# A minibinder for a stress-response A/B barrel protein

A loop histidine is the landmark of this site on the stress-response A/B barrel domain-containing protein from Dikarya. Proline, alanine and serine follow it in the loop, and a nearby helix presents two acidic side chains, a tyrosine and a lysine.

Target sequence: MTVKHIVLFQFKADARPEAIQEVCSNMVALKDNCLHPASQMPYIKSMSGGKDNSPENLQNGIQYAFVAEFESLEDRDYYVAKDPTHQSFVKNAGQIIEKAIVVDYTIGAF

Starting binder: QQQETAQELIEDLQLIIRMFFRDLERFFEKVRSQGGQMTPEQRAQLRRMIRNFLKLYREYIRKIREAAAQ

Predicted starting complex, target first:
Amino acid sequence: MTVKHIVLFQFKADARPEAIQEVCSNMVALKDNCLHPASQMPYIKSMSGGKDNSPENLQNGIQYAFVAEFESLEDRDYYVAKDPTHQSFVKNAGQIIEKAIVVDYTIGAF
Amino acid sequence: QQQETAQELIEDLQLIIRMFFRDLERFFEKVRSQGGQMTPEQRAQLRRMIRNFLKLYREYIRKIREAAAQ
Repeated sequence: MTVKHIVLFQFKADARPEAIQEVCSNMVALKDNCLHPASQMPYIKSMSGGKDNSPENLQNGIQYAFVAEFESLEDRDYYVAKDPTHQSFVKNAGQIIEKAIVVDYTIGAF
Repeated sequence: QQQETAQELIEDLQLIIRMFFRDLERFFEKVRSQGGQMTPEQRAQLRRMIRNFLKLYREYIRKIREAAAQ
């Protein structure tokens, strides 16, 4: 069952544009760099993201959005709790992030 | 950095085993979709997957024994 993982970022006011771009690039690169520990196979089905361009003014300070897809809840759970590449990303990106909102759902589960 | 307990290590190993067998299933599904014969590259990939798994398995068993002895 496909799981969607939505990550929304607001960066600190003093974050440099170069640092923001590096975090965005590294976030997208997780698709290739996150591997299952034994097989060394990539397990993130897709990763996309971009800068907010919504005209409705309902962002509540959010500036960037990312959407990952996982083939299973188990892969999502490994990603958030155990994957060392993801953990390193979180440590580095967290230095310039003011606010993060994370929402996950299984496709079709209402 | 908190030291992992034997129970946490057992749960991690169980997860590694489940992920490995799901990856094996995907690997053989791809082989079947191609007509059922592995290419030389696929044979090499399978050998690496199994070698890596056995190495991790042995490492986790060692860590679990060490944690249980404390």

None of these binders has been made or assayed; all structures and outcomes are computed.

In the starting design, the binder's first helix lays Leu15 and Met19 against target Tyr78, while its Arg18, Arg22 and Arg26 pair with an acidic patch of target Glu71, Glu74 and Asp75. The second helix covers the target loop around Ala38. Every substitution is in the binder, and each candidate is built on and compared with the current lead, initially the starting design.

## 1. Asp23 to Gln

With Asp23 changed to Gln, the candidate is predicted to bind far worse. In the first helix, Asp23 hydrogen-bonds to target His36 and Ser39 and rests against Met41. With Gln, the binder cannot be placed reliably, perhaps because the longer side chain fits poorly against this loop.

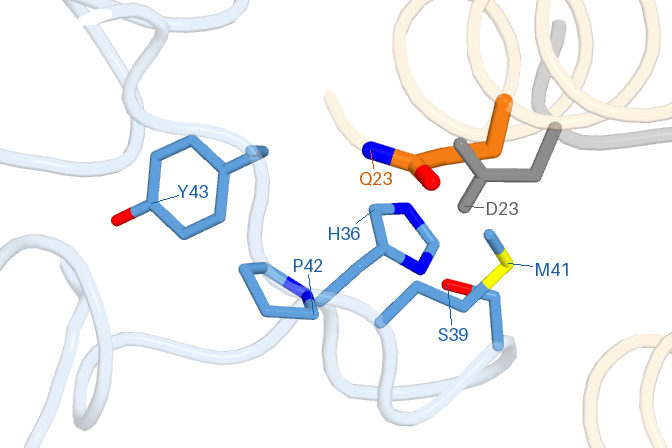
Asp23 to Gln, with the old side chain in gray, the new one in orange, and target residues including His36, Ser39 and Met41 in blue. Here and below, any dashes link polar atoms that lie close in one sampled model; a bond that most other predictions lack is treated as absent in the text.

## 2. Asp23 to Asn and Asn52 to Phe

The candidate combining Asp23 to Asn with Asn52 to Phe scores far below the current lead. Asn removes the charge beside target His36, and Phe cannot make the side-chain hydrogen bond from binder Asn52 to the backbone of target Ala38. No dependable complex emerges, and either substitution could be responsible.

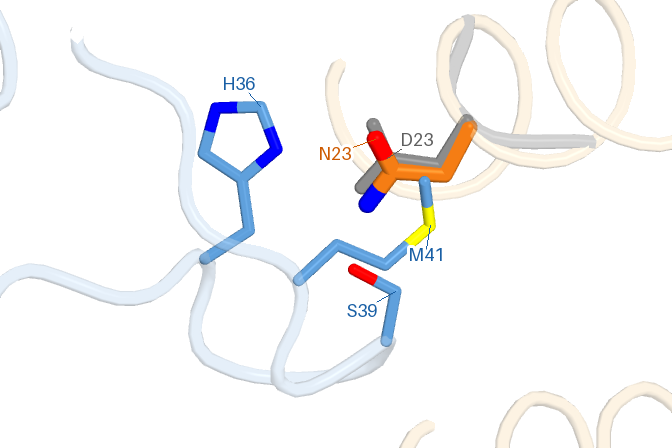
Asp23 to Asn, overlaid on the earlier design's pose beside target His36, Ser39 and Met41.

## 3. Arg26 to Gln

Changing Arg26 to Gln leaves predicted binding about the same. The salt bridge to target Glu71 gives way to a glancing contact with target Met41, which binder Met49 no longer lies against. That bridge appears dispensable, but the current lead keeps Arg26.

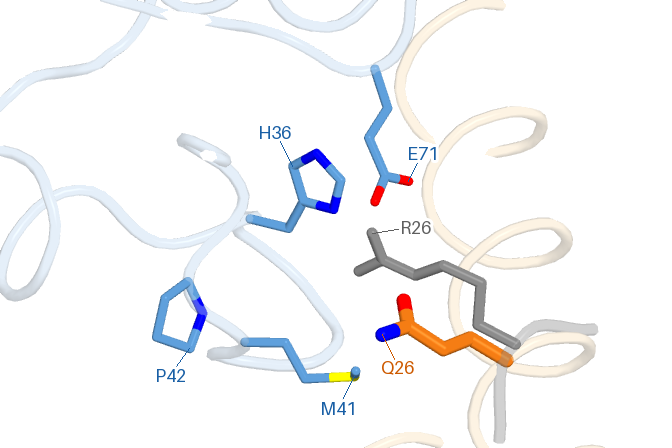
Arg26 to Gln near target His36, Met41, Pro42 and Glu71.

## 4. Leu56 to Val

For Leu56 to Val, the predicted effect is strongly negative. Leu56, in the second helix, covers target Pro37 and Ala38. The candidate has no trustworthy bound arrangement to inspect, but Val is shorter and less suited to helices, so it may fail to support this nonpolar contact.

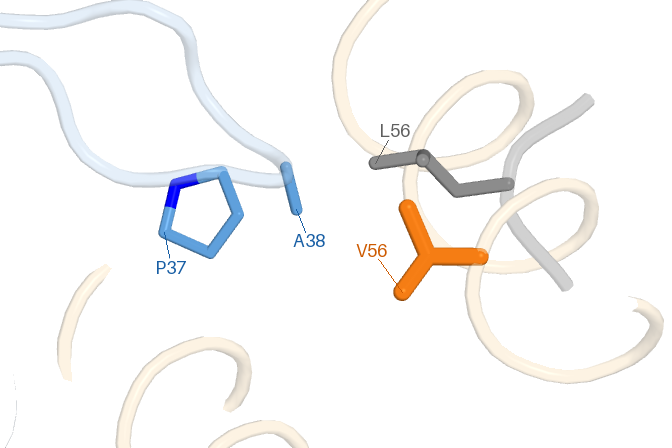
Leu56 to Val opposite target Pro37 and Ala38.

## 5. Leu15 to Met

Leu15 to Met is predicted to improve binding and enters the current lead. Both side chains lie against target Glu74 and Tyr78, so the contacts alone do not explain the gain. Flexible, unbranched Met may simply follow the surface of the target helix more closely.

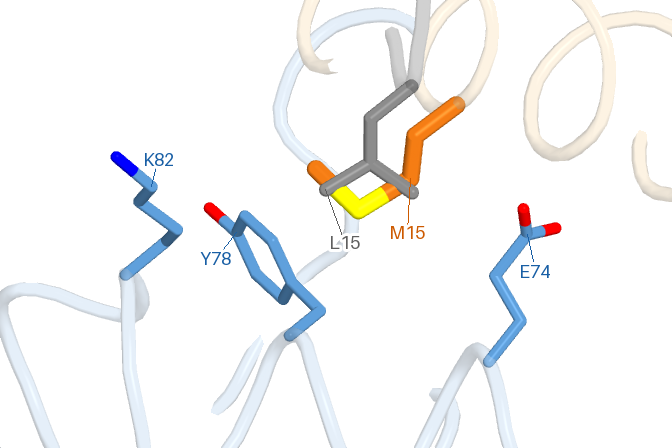
Leu15 to Met with target Glu74, Tyr78 and Lys82.

## 6. Met49 to Pro

When Met49 changes to Pro, the modelled interaction gets much weaker. Met49 sits against target Ser39 and Met41, whereas the Pro candidate finds no convincing placement. Proline lacks the backbone NH that helical hydrogen bonding needs, so it probably distorts the second helix.

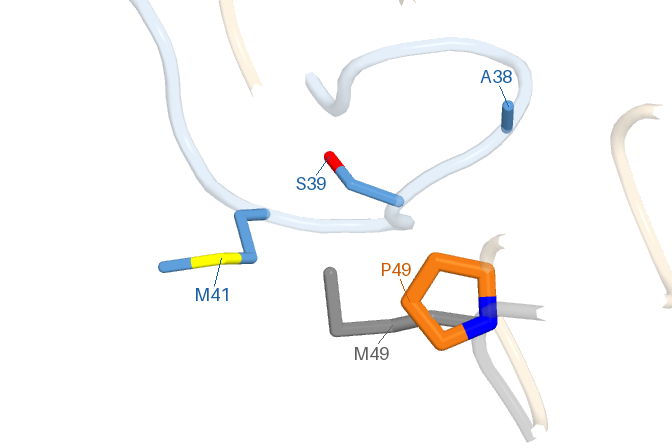
Met49 to Pro beside target Ala38, Ser39 and Met41.

## 7. Ile16 to Glu and Asp23 to Ile

Together, Ile16 to Glu and Asp23 to Ile are predicted to impair binding severely. Glu puts a charge where Ile16 grazes nonpolar target Pro37, and Ile puts a branched hydrocarbon where Asp23 bonds to target His36 and Ser39. The binder's position becomes uncertain, and the two effects cannot be separated.

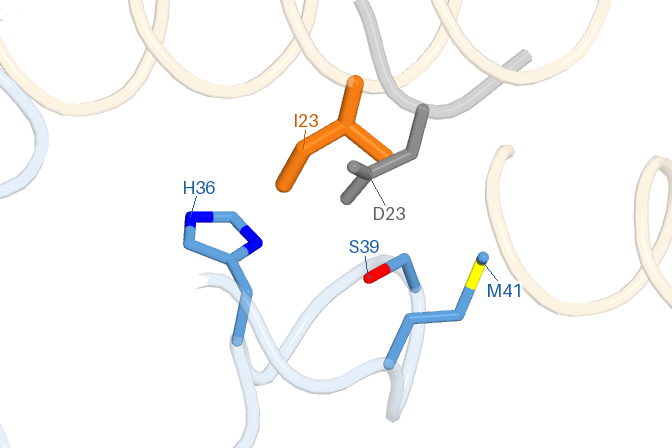
Asp23 to Ile facing target His36, Ser39 and Met41.

## 8. Arg22 to Gln

Arg22 to Gln scores below the current lead. Salt bridges from the first helix to target Glu74 and Asp75 are replaced by faint contacts with target His36, Ser72 and Asp75. Binder Arg26 picks up a bridge to target Asp75, apparently too little to replace the positive charge at position 22.

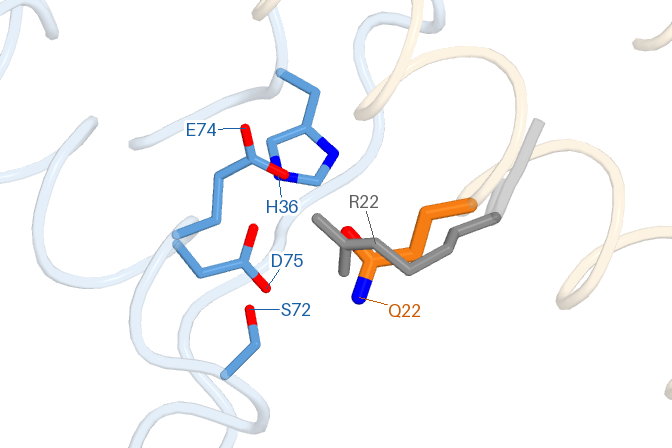
Arg22 to Gln among target His36, Ser72, Glu74 and Asp75.

## 9. Ile16 to Val and Arg22 to Glu

Pairing Ile16 to Val with Arg22 to Glu gives a candidate predicted to bind far worse. Val16, like Ile, only brushes target Pro37, but Glu22 brings a negative charge close to target Glu74 and Asp75. Repulsion is the likelier cause and fits the milder loss with neutral Gln, though Val may contribute.

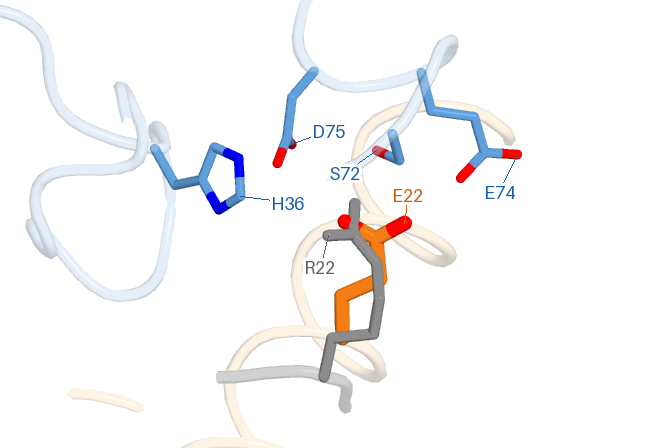
Arg22 to Glu near target His36, Ser72, Glu74 and Asp75.

## 10. Phe53 to Leu

The modelled interaction gets stronger with Phe53 to Leu, which is carried forward. Either residue meets target Ala38 from the second helix, and the differences arise elsewhere. Binder Asp12 settles against target Lys82, while binder Ile16 closes on target Pro37 and hydrogen-bonds through its backbone to target His36.

In exchange, binder Met19 leaves target Pro37, binder Arg22 loses its bridge to target Glu74, and binder Asp23 loses its hydrogen bond to target His36. The smaller Leu may let the helices seat differently around the loop.

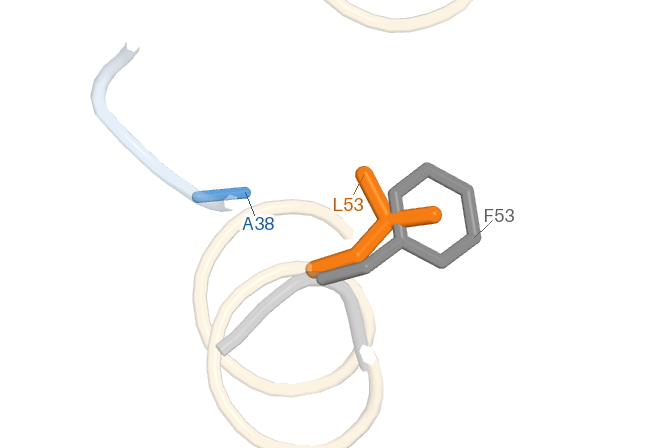
Phe53 to Leu next to target Ala38.

## 11. Arg48 to Lys and Leu56 to Ala

The predicted effect of Arg48 to Lys plus Leu56 to Ala is sharply negative. Arg48 skims target Ala38 and Leu56 rests on target Pro37, but neither replacement keeps a steady contact. The first helix regains some earlier contacts and loses others, including the backbone bond from Ile16 to target His36. Shortening Leu56 is a plausible cause, given candidate 4, but is not isolated here.

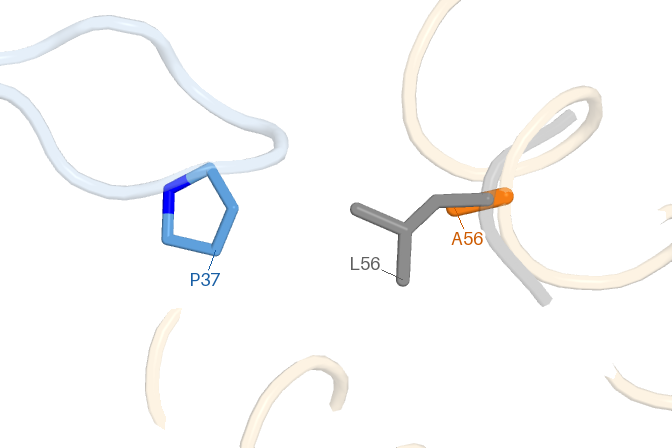
Leu56 to Ala opposite target Pro37.

## 12. Ile16 to Leu and Glu25 to Arg

With Ile16 to Leu and Glu25 to Arg, the candidate scores above the current lead and replaces it. Leu16 keeps the backbone bond to target His36 and the contacts with target Pro37 and Tyr78, and now also nestles against the histidine. Binder Phe20 loses its own backbone bond to that residue.

Position 25 has no stable target contact before or after, although Arg could suit the acidic patch at a distance. Closer packing, more favorable charge or both may account for the gain.

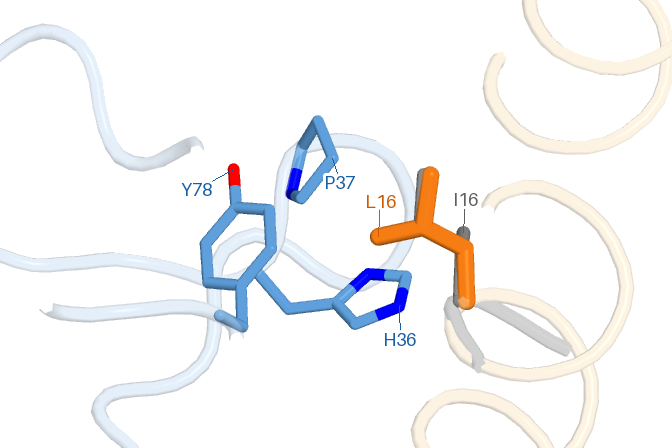
Ile16 to Leu with target His36, Pro37 and Tyr78.

## 13. Asp23 to Ala and Lys63 to Arg

Asp23 to Ala with Lys63 to Arg has a roughly neutral predicted effect, and neither is kept. Ala23 still touches target Met41 but gives up target Ser39, while position 63 makes no lasting contact with either side chain. Binder Arg22 gains bonds to target Ser72 and Glu74, and binder Arg25 pairs with target Glu71, possibly offsetting the loss.

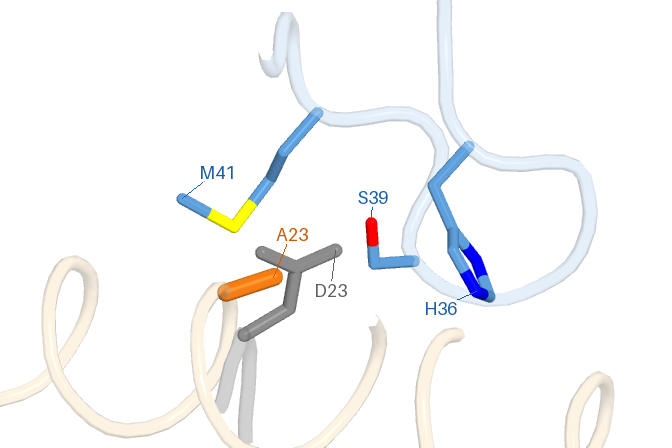
Asp23 to Ala beside target His36, Ser39 and Met41.

## 14. Gln45 to Glu and Leu56 to Gln

Gln45 to Glu and Leu56 to Gln, both in the second helix, make the modelled interaction far weaker. In the current lead, Gln45 only grazes target Met41, and Leu56 lightly touches target Pro37 and Ala38. Such slight contacts hardly explain why the candidate lacks a reliable pose. Leu56 may also support the binder's own fold, though an effect of Glu45 cannot be excluded.

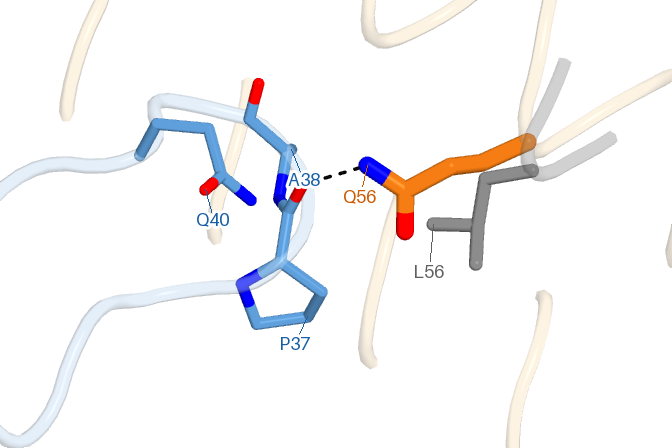
Leu56 to Gln near target Pro37, Ala38 and Gln40.

## 15. Phe20 to Met

Phe20 to Met is predicted to impair binding greatly. Both residues reach target His36, Ala38 and Ser39 from the first helix, but with Met, binder Leu53 loses its contact with target Ala38. The rigid aromatic ring may brace the two helices around the loop in a way a flexible chain cannot.

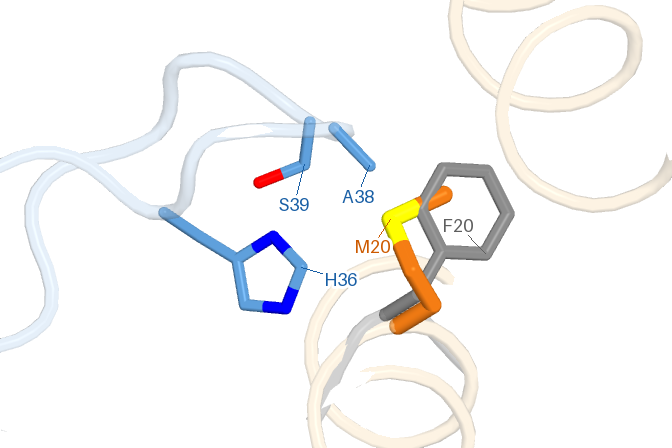
Phe20 to Met facing target His36, Ala38 and Ser39.

## 16. Asp23 to Ala

On its own, Asp23 to Ala scores about level with the current lead, which stays in place. The hydrogen bond to target Ser39 disappears, as does the packing of binder Leu16 against target His36. Binder Arg22, Arg25 and Arg26 gain bonds to target Glu74, Glu71 and the Pro42 backbone, respectively. Set beside the Gln result on the starting design, this suggests that compactness matters more at position 23 than charge.

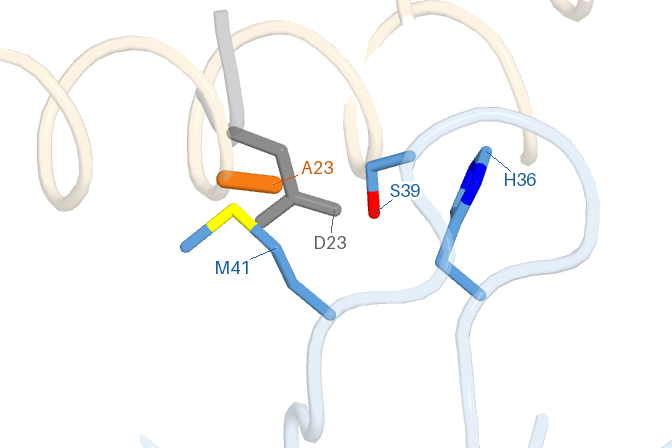
Asp23 to Ala with target His36, Ser39 and Met41.

## The resulting design

Candidate 12 is the best overall and is predicted to bind far better than the starting design. It carries Leu15 to Met, Ile16 to Leu, Glu25 to Arg and Phe53 to Leu.

Final sequence: QQQETAQELIEDLQMLIRMFFRDLRRFFEKVRSQGGQMTPEQRAQLRRMIRNLLKLYREYIRKIREAAAQ

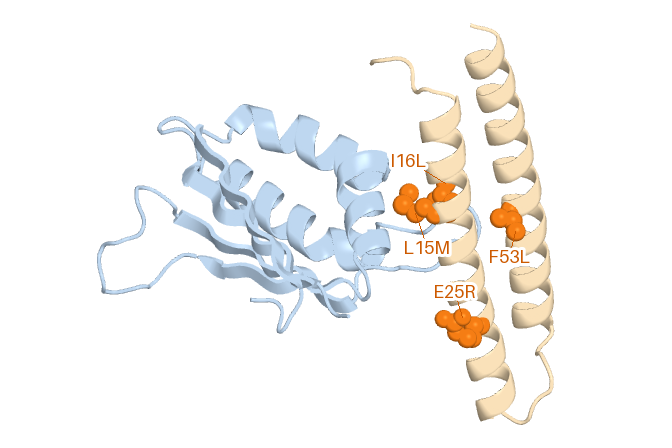
The final complex, with the target in pale blue, the binder in pale orange and side chains that differ from the start as orange spheres.

## What this target wants

The predictions favor close nonpolar packing around the target's His36 to Ser39 loop and Tyr78. The binder's first helix supplies it through Met15, Leu16, Met19 and aromatic Phe20, although Met19 is never varied and Leu16 is assessed only alongside Arg25. In the second helix, Leu is preferred to Phe at 53 and to Val at 56, while Asn52 bonds to the loop backbone.

Opposite the target's acidic patch, the predictions favor a positive charge at binder position 22, with Arg26 mattering less. Binder Arg18 pairs with target Glu74, and binder Glu4 and Asp12 with target Lys82, but their importance is untested. Binder position 23 appears to need a compact residue such as Asp or Ala.

The binder substitutions to avoid, according to the predictions, are a neutral or acidic residue at 22, a longer side chain at 23, loss of the ring at 20, a shorter or polar residue at 56, and proline within the second helix.